Substitutions in a minibinder against an alpha/beta fold hydrolase

The starting design was a 70-residue minibinder that lay with one strand along a strand of its target, an alpha/beta fold hydrolase from Actinomycetes, and with its helix against the neighbouring surface.

Target sequence: MLERMKSRELPEPTEDQIQRSRDALAGHFAAWPDAVRGPLIEYHLTAWRTAWNEDKNLYTEVAAELRNAPAPPDVPLIVLTALGHDPTQAHLWPEDLLREINAMKRTVHAELAASVPRGEQRVLDDVGHGWIHEERPDAVLGALTGILHAAN

Starting design: GSSRSFSFVLPLKDVPPAPFPLVIDDVILNVDVDKNDDGENVMRIKSSKRSSSFKAEKVILFIKYLLKKQ

This is the structural model for those sequences.
Amino acid sequence: MLERMKSRELPEPTEDQIQRSRDALAGHFAAWPDAVRGPLIEYHLTAWRTAWNEDKNLYTEVAAELRNAPAPPDVPLIVLTALGHDPTQAHLWPEDLLREINAMKRTVHAELAASVPRGEQRVLDDVGHGWIHEERPDAVLGALTGILHAAN
Amino acid sequence: GSSRSFSFVLPLKDVPPAPFPLVIDDVILNVDVDKNDDGENVMRIKSSKRSSSFKAEKVILFIKYLLKKQ
Repeated sequence: MLERMKSRELPEPTEDQIQRSRDALAGHFAAWPDAVRGPLIEYHLTAWRTAWNEDKNLYTEVAAELRNAPAPPDVPLIVLTALGHDPTQAHLWPEDLLREINAMKRTVHAELAASVPRGEQRVLDDVGHGWIHEERPDAVLGALTGILHAAN
Repeated sequence: GSSRSFSFVLPLKDVPPAPFPLVIDDVILNVDVDKNDDGENVMRIKSSKRSSSFKAEKVILFIKYLLKKQ
């Protein structure tokens, strides 16, 4: 699984693939003010190589570093885990690879939550990878409120 | 670095010293709470140095927008 991520070349998207991504981004940013929607869409369309390299690092090198780190202090920790596919990029990748990435993320997040006494993982089965904040803002607000109240 | 944070005054009274970690999918945030000169709790949200800057920036911008809408 990890070797597939490390060896996977990033193909140039076709015009049709770019349009599919643009349409999906327009849907995700529909609630944003008009003045910022266009720039947000273009930012995401131009940063996809960076995002892929960050995912590659997160589930390989960074996950190993977190596993080897000293335990954090006893504070509340909430980990939100999305298990859906990123609708703006899923068409660029084999579906089985995307499922393997999500399975690895779920495992790393479960280990992180278990590493502290008051850790909690909250799994969102149908939320797109990397899109919790746009697809489930209530889950983000709930987690933020939860860690602040538990810290009391 | 600097532009990946914001502050928000909280109604909560007693919050232990920060940071409190919050993980939103691929983004690790630190939620930091301190008191201002008026005794109000001020929440500061910033990305962890371990998080990617691209993904962290969009999540922080969104949380800022969402809190302003509340």

All structures and effects described here were predicted by computation, and none was tested in the laboratory.

The binder's second strand paired with the target through backbone hydrogen bonds from Val23 to target Ile78 and Leu80. Along this strand, Phe20, Leu22 and Ile24 met a nonpolar surface that included target Ile132, Val140, Leu144, Ile147 and Leu148. Just beyond it, binder Asp25 formed a salt bridge with target Lys105 and hydrogen bonds to the target backbone. The binder's helix, from around Phe54 to Leu66, touched target Trp32, Tyr43, His44, His133 and Pro137. Each mutant was made from the best design so far, called the incumbent, and compared with it. Substitutions always refer to the binder.

1. Val59Pro was predicted to impair binding. Val59, in the binder's helix, had rested against target His133, whereas the mutant could not be placed on the target with confidence. Proline lacks the amide hydrogen needed for a helical hydrogen bond and restricts the backbone, so it probably disturbed the helix. The starting design remained the incumbent.

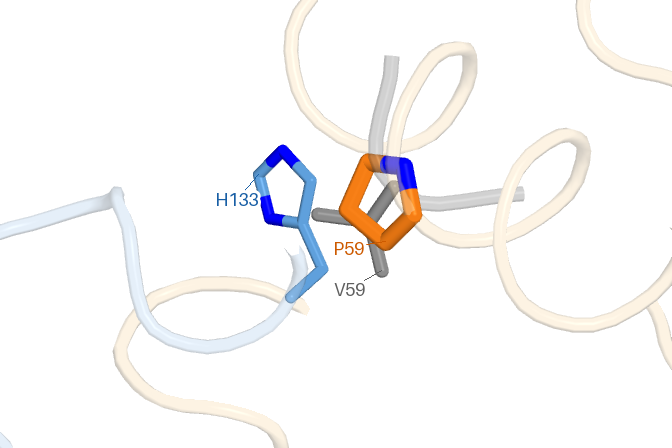
Binder Val59Pro beside target His133, with the old side chain in gray, the new one in orange and target residues in blue. Only one of the repeated predictions is pictured each time, with dashes for its possible hydrogen bonds; the discussion ignores those that don't recur across predictions.

2. Ser52Asn left computed binding about the same. In the loop leading into the helix, serine had touched target Glu54 and hydrogen-bonded to it, and asparagine did both as well. Either small polar side chain can donate a hydrogen bond to a carboxylate, which may explain the tolerance. Contacts from binder Lys55 to target Ala51 and from binder Leu61 to target Trp32 lapsed at no evident cost. The substitution was not kept.

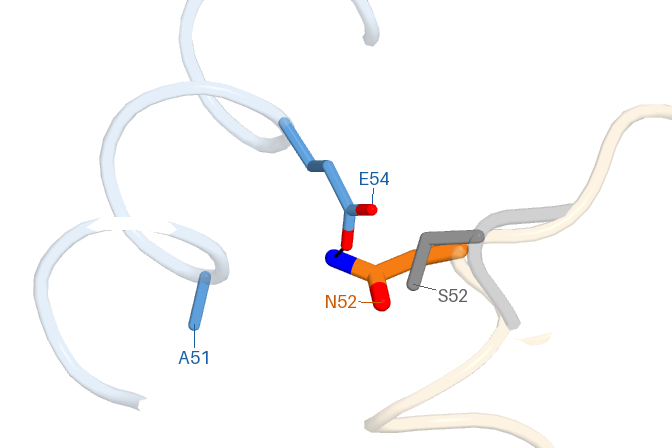
Binder Ser52Asn with target Ala51 and Glu54.

3. Pro19Lys gave a predicted gain. At this position in the second strand, both proline and lysine only grazed target Val75, so the new side chain offered no direct explanation. The changes lay elsewhere: binder Phe20 left target Pro76 and Ala151 and reached Leu144, while binder Val33 gained a contact with target Leu148 and binder Leu10 lost one. Removing the proline ring may have let the strand settle differently on the nonpolar surface. This mutant became the incumbent.

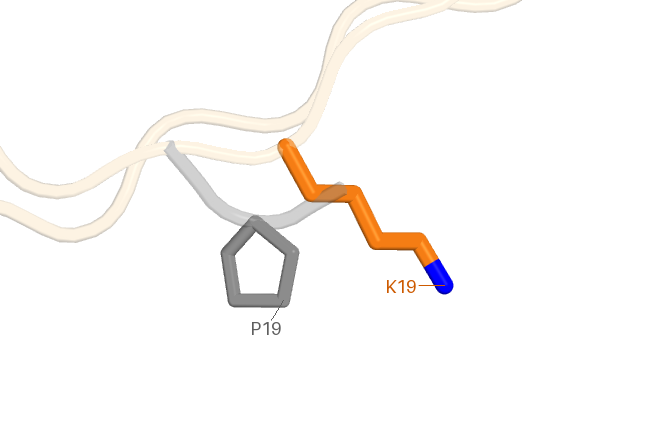
Binder Pro19Lys, with no target residue near enough to be drawn.

4. With Leu61Val, predicted affinity was essentially unchanged. In the incumbent, this helix leucine made only a glancing contact with target Trp32, and the shorter valine did likewise. There was apparently little packing to lose. The incumbent stood.

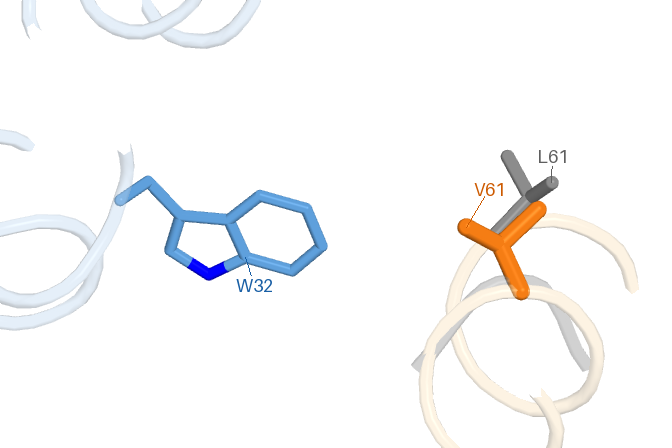
Binder Leu61Val and target Trp32.

5. Ile24Thr produced a large predicted loss. Isoleucine, near the end of the pairing strand, had packed against target Ile132 and Val140; threonine merely brushed Leu80 and Ile132. Next to it, binder Asp25 lost its contact with target Ala82 and binder Asp26 its hydrogen bond to target Tyr59. Binder Phe20 also left target Leu144, and new contacts elsewhere, such as binder Leu22 with target Ala143, did not compensate. Threonine is beta-branched like isoleucine but smaller and polar, which suggests that the site needed nonpolar bulk, perhaps also to hold the following loop in place. The mutant was discarded.

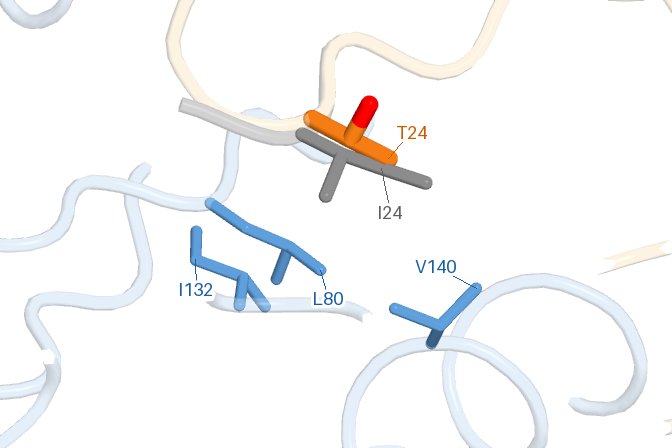
Binder Ile24Thr among target Leu80, Ile132 and Val140.

6. The double mutant Phe54Leu/Ile63Ala ranked lower. Near the start of the helix, Phe54 had spread across target Tyr43, His44, Ala47 and Ala51, and leucine retained only Tyr43 and Ala51. Farther along, Ile63 had reached target Val140, whereas alanine made no lasting contact. Both substitutions trimmed nonpolar surface from the interface, a plausible cause of the loss, but their shares could not be separated. Neither was kept.

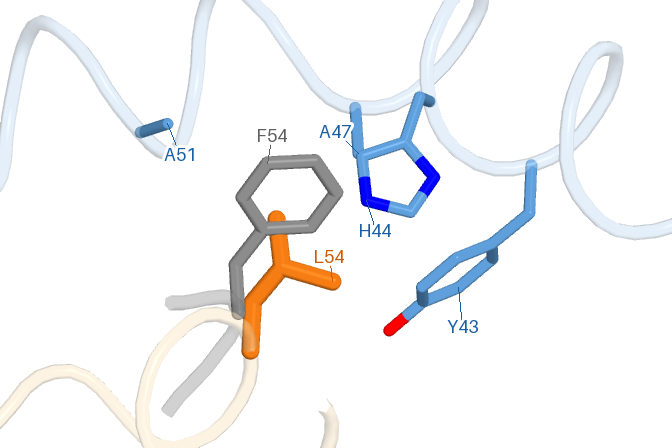
Binder Phe54Leu with target Tyr43, His44, Ala47 and Ala51.

7. Lys69Thr had no appreciable effect on computed binding. Neither side chain, at the far end of the helix, made steady contact with the target, so removing the positive charge presumably mattered little to the interface. The incumbent was retained.

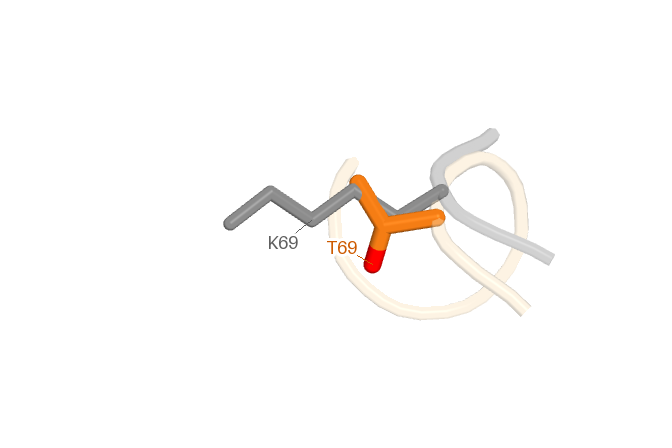
Binder Lys69Thr, with the old binder laid onto the new pose and no target residue close enough to be drawn.

8. Phe62His ranked about level with the incumbent. This helix phenylalanine had lain against target Trp32, His133, Glu134 and Pro137. Histidine lost Pro137 but kept the others, and added hydrogen bonds to Glu134 and to the backbone of His133. New hydrogen bonds need not be a net benefit, because polar groups give up water to form them, and here they may only have offset the reduced nonpolar packing. The substitution was not adopted.

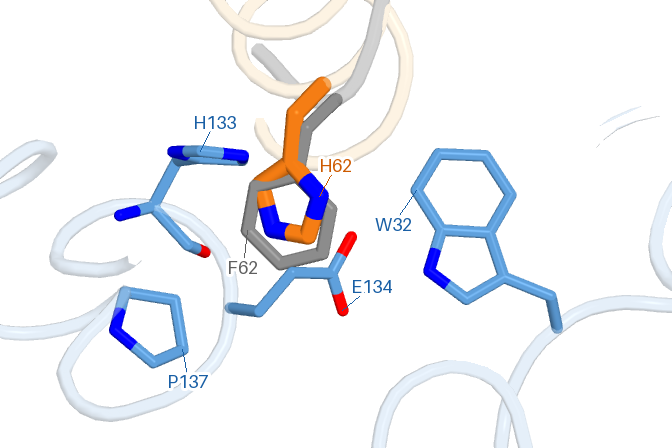
Binder Phe62His with target Trp32, His133, Glu134 and Pro137.

9. Computed binding went down with Val23Phe. The backbone hydrogen bonds to target Ile78 and Leu80 survived, and the ring reached beyond Val79, the valine's packing partner, to Leu77 and Leu112. However, binder Pro21 lost its contact with target Val75, and binder Arg50 its packing against target Glu65. Binder Asp26 exchanged a hydrogen bond to target His129 for one to His109 and came to lie against target Tyr59. The larger side chain thus touched more of the target but may have nudged its neighbours out of position. Valine was retained.

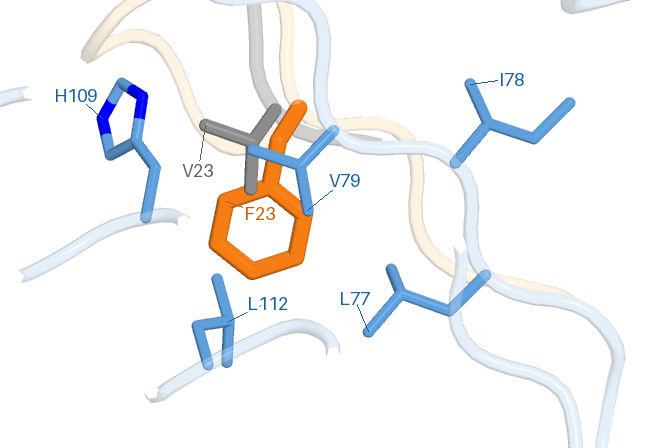
Binder Val23Phe with target Leu77, Ile78, Val79, His109 and Leu112.

10. For Leu22Tyr/Val23Ser, predicted affinity was far lower. Leu22 had packed against target Ile78 and Leu144, and Val23 had made the strand pairing while touching target Val79. No reliable binding arrangement emerged for the mutant, so its contacts could not be read. Tyrosine brings bulk and a hydroxyl to a nonpolar site, while serine offers less packing and favors a strand less than valine does. Either substitution, or both, could have undermined the pairing, and neither was carried forward.

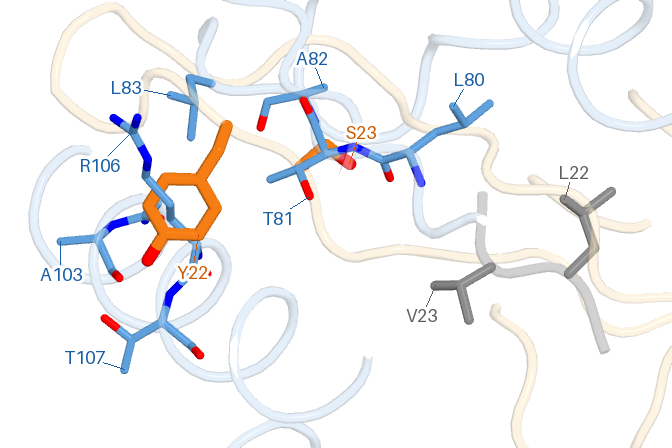
Binder Leu22Tyr/Val23Ser laid onto the earlier design's pose, with target Leu80, Thr81, Ala82, Leu83, Asn102, Ala103, Arg106 and Thr107.

11. Phe62Val was predicted to improve binding. Valine kept the contacts with target Trp32 and His133 but gave up Glu134 and Pro137, and one helical turn away, binder Lys58 gained a hydrogen bond to target His44. Since histidine here had made little difference, one interpretation is that a compact side chain let the helix seat better than either ring did. This mutant, carrying Pro19Lys and Phe62Val, became the incumbent.

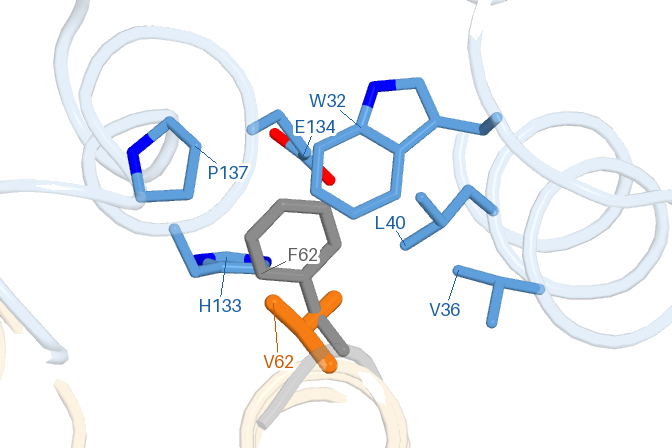
Binder Phe62Val with target Trp32, Val36, Leu40, His133, Glu134 and Pro137.

12. Val59Pro, made in the new incumbent, again gave a predicted loss. This time proline could be seen resting against target His133, just as valine had. The contacts therefore did not account for the result, and strain in the helix backbone remained the likely cause. The mutant was set aside.

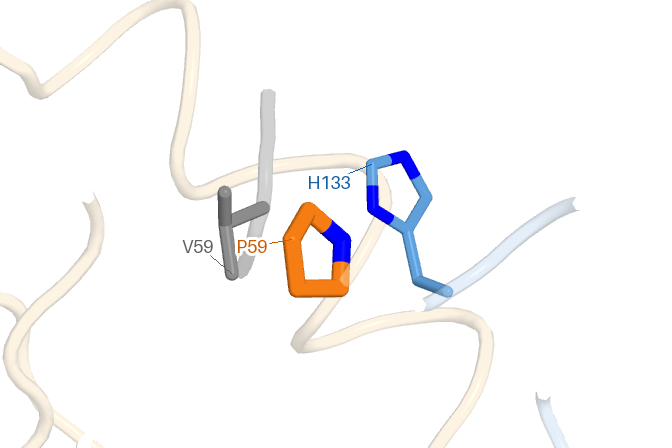
Binder Val59Pro next to target His133.

13. Pro16Lys was neutral for predicted binding. In the loop before the second strand, proline had touched Ala151 and Asn152 at the end of the target chain. Lysine kept only Asn152, while binder Val31 gained a contact with target Leu144. This peripheral position appeared undemanding, and the incumbent was unchanged.

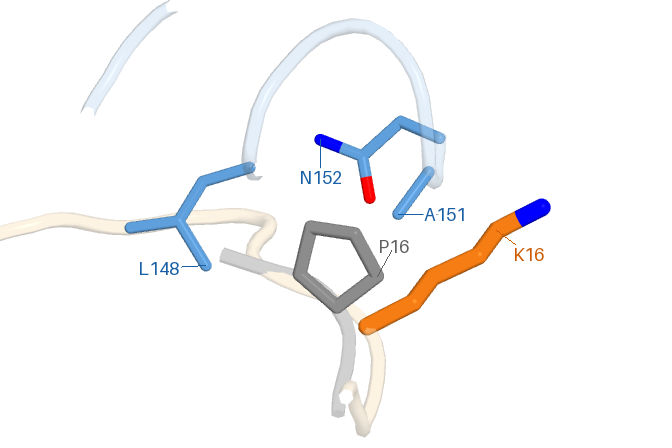
Binder Pro16Lys near target Leu148, Ala151 and Asn152.

14. Leu61Trp neither raised nor lowered predicted affinity to any notable degree. Leucine had no steady target contact in this incumbent, whereas tryptophan reached target Val36; binder Asp26 also came to pack against target His129. Together with the valine tried earlier, this suggested that position 61 accepted nonpolar side chains of very different sizes without gaining much from them. Leucine stayed.

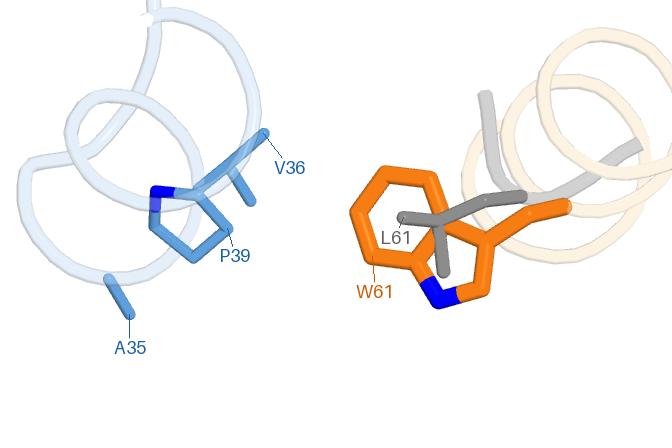
Binder Leu61Trp with target Ala35, Val36 and Pro39.

15. Ala18Ile/Val59Pro ranked below the incumbent. In the second strand, alanine had barely reached target Leu148 and Ala151, and isoleucine packed against Pro76 instead. Binder Val15, Pro21 and Leu22 lost contacts with target Leu148, Val75 and Ile78, respectively, although binder Val31 gained one with Leu144. Pro59 still touched target His133. Because Val59Pro alone had lowered computed binding in the same background, it could account for the loss, and the effect of Ala18Ile remained unknown. Both were dropped.

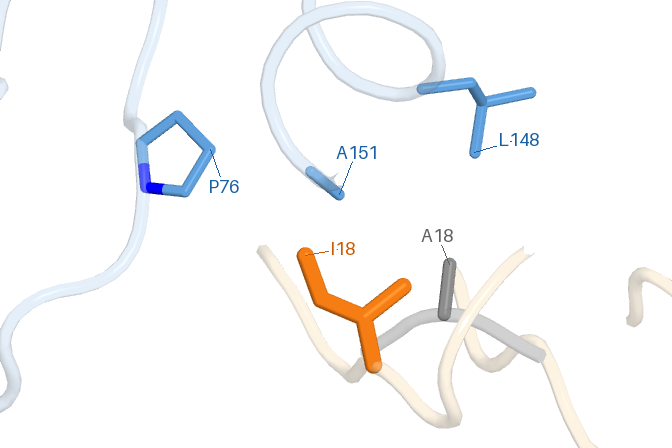
Binder Ala18Ile with target Pro76, Leu148 and Ala151.

16. Computed binding went up with Val42Glu/Lys58Gln. Position 42, in the fourth strand, made no steady target contact as either valine or glutamate. In the helix, Lys58 had packed against target Leu40 and hydrogen-bonded to target His44; glutamine lay against Pro39 and Tyr43 instead, and binder Ser52 gained a backbone hydrogen bond to target Asp55. The neutral glutamine may have suited this largely nonpolar patch better, but an indirect effect of Glu42 on the binder's fold or charge could not be excluded. Both substitutions were kept.

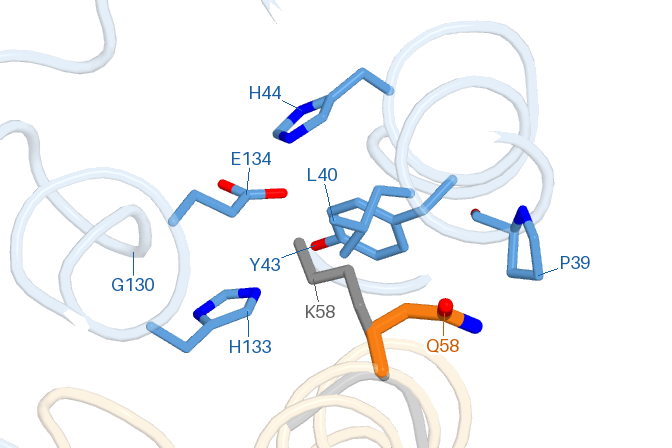
Binder Lys58Gln with target Pro39, Leu40, Tyr43, His44, Gly130, His133 and Glu134.

The best design overall thus carried Pro19Lys/Val42Glu/Lys58Gln/Phe62Val. It ranked far higher than the starting design, and its interface was predicted with confidence.

Final design: GSSRSFSFVLPLKDVPPAKFPLVIDDVILNVDVDKNDDGENEMRIKSSKRSSSFKAEQVILVIKYLLKKQ

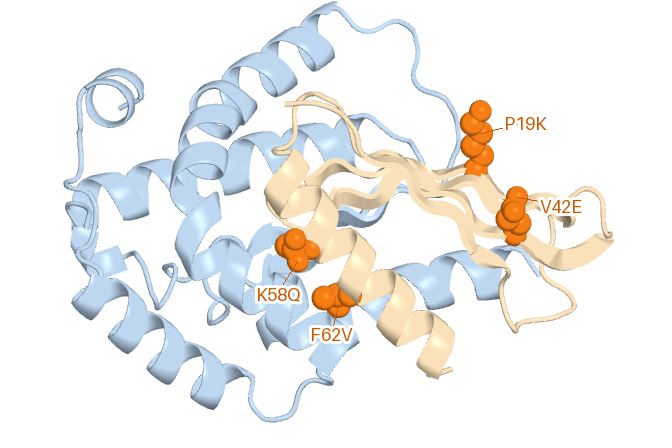
The whole final complex, with the target in pale blue, the binder in pale orange and side chains that differ from the start as orange spheres.

For this target, the predictions favor a binder strand paired with target Ile78 and Leu80 and flanked by well-fitted nonpolar side chains. Binder position 24 was best served by isoleucine against target Ile132 and Val140, and position 23 by a compact valine, while Phe20 and Leu22 covered the surface around target Leu144. Binder Asp25 and Asp26 supplied polar links to target Lys105, Tyr59 and His129, although neither was varied. On the helix, the predictions favor valine at position 59 and a small nonpolar residue at 62, both against target His133. Keeping the bulk of Phe54 and Ile63 was supported only as a pair, as was adopting Gln58 with Glu42. Lysine was preferred to proline at 19, and positions 16, 52, 61 and 69 tolerated the substitutions tried. The features to avoid, by these predictions, are proline within the helix, a small polar residue at 24, an aromatic ring at 23, and the combination of tyrosine at 22 with serine at 23.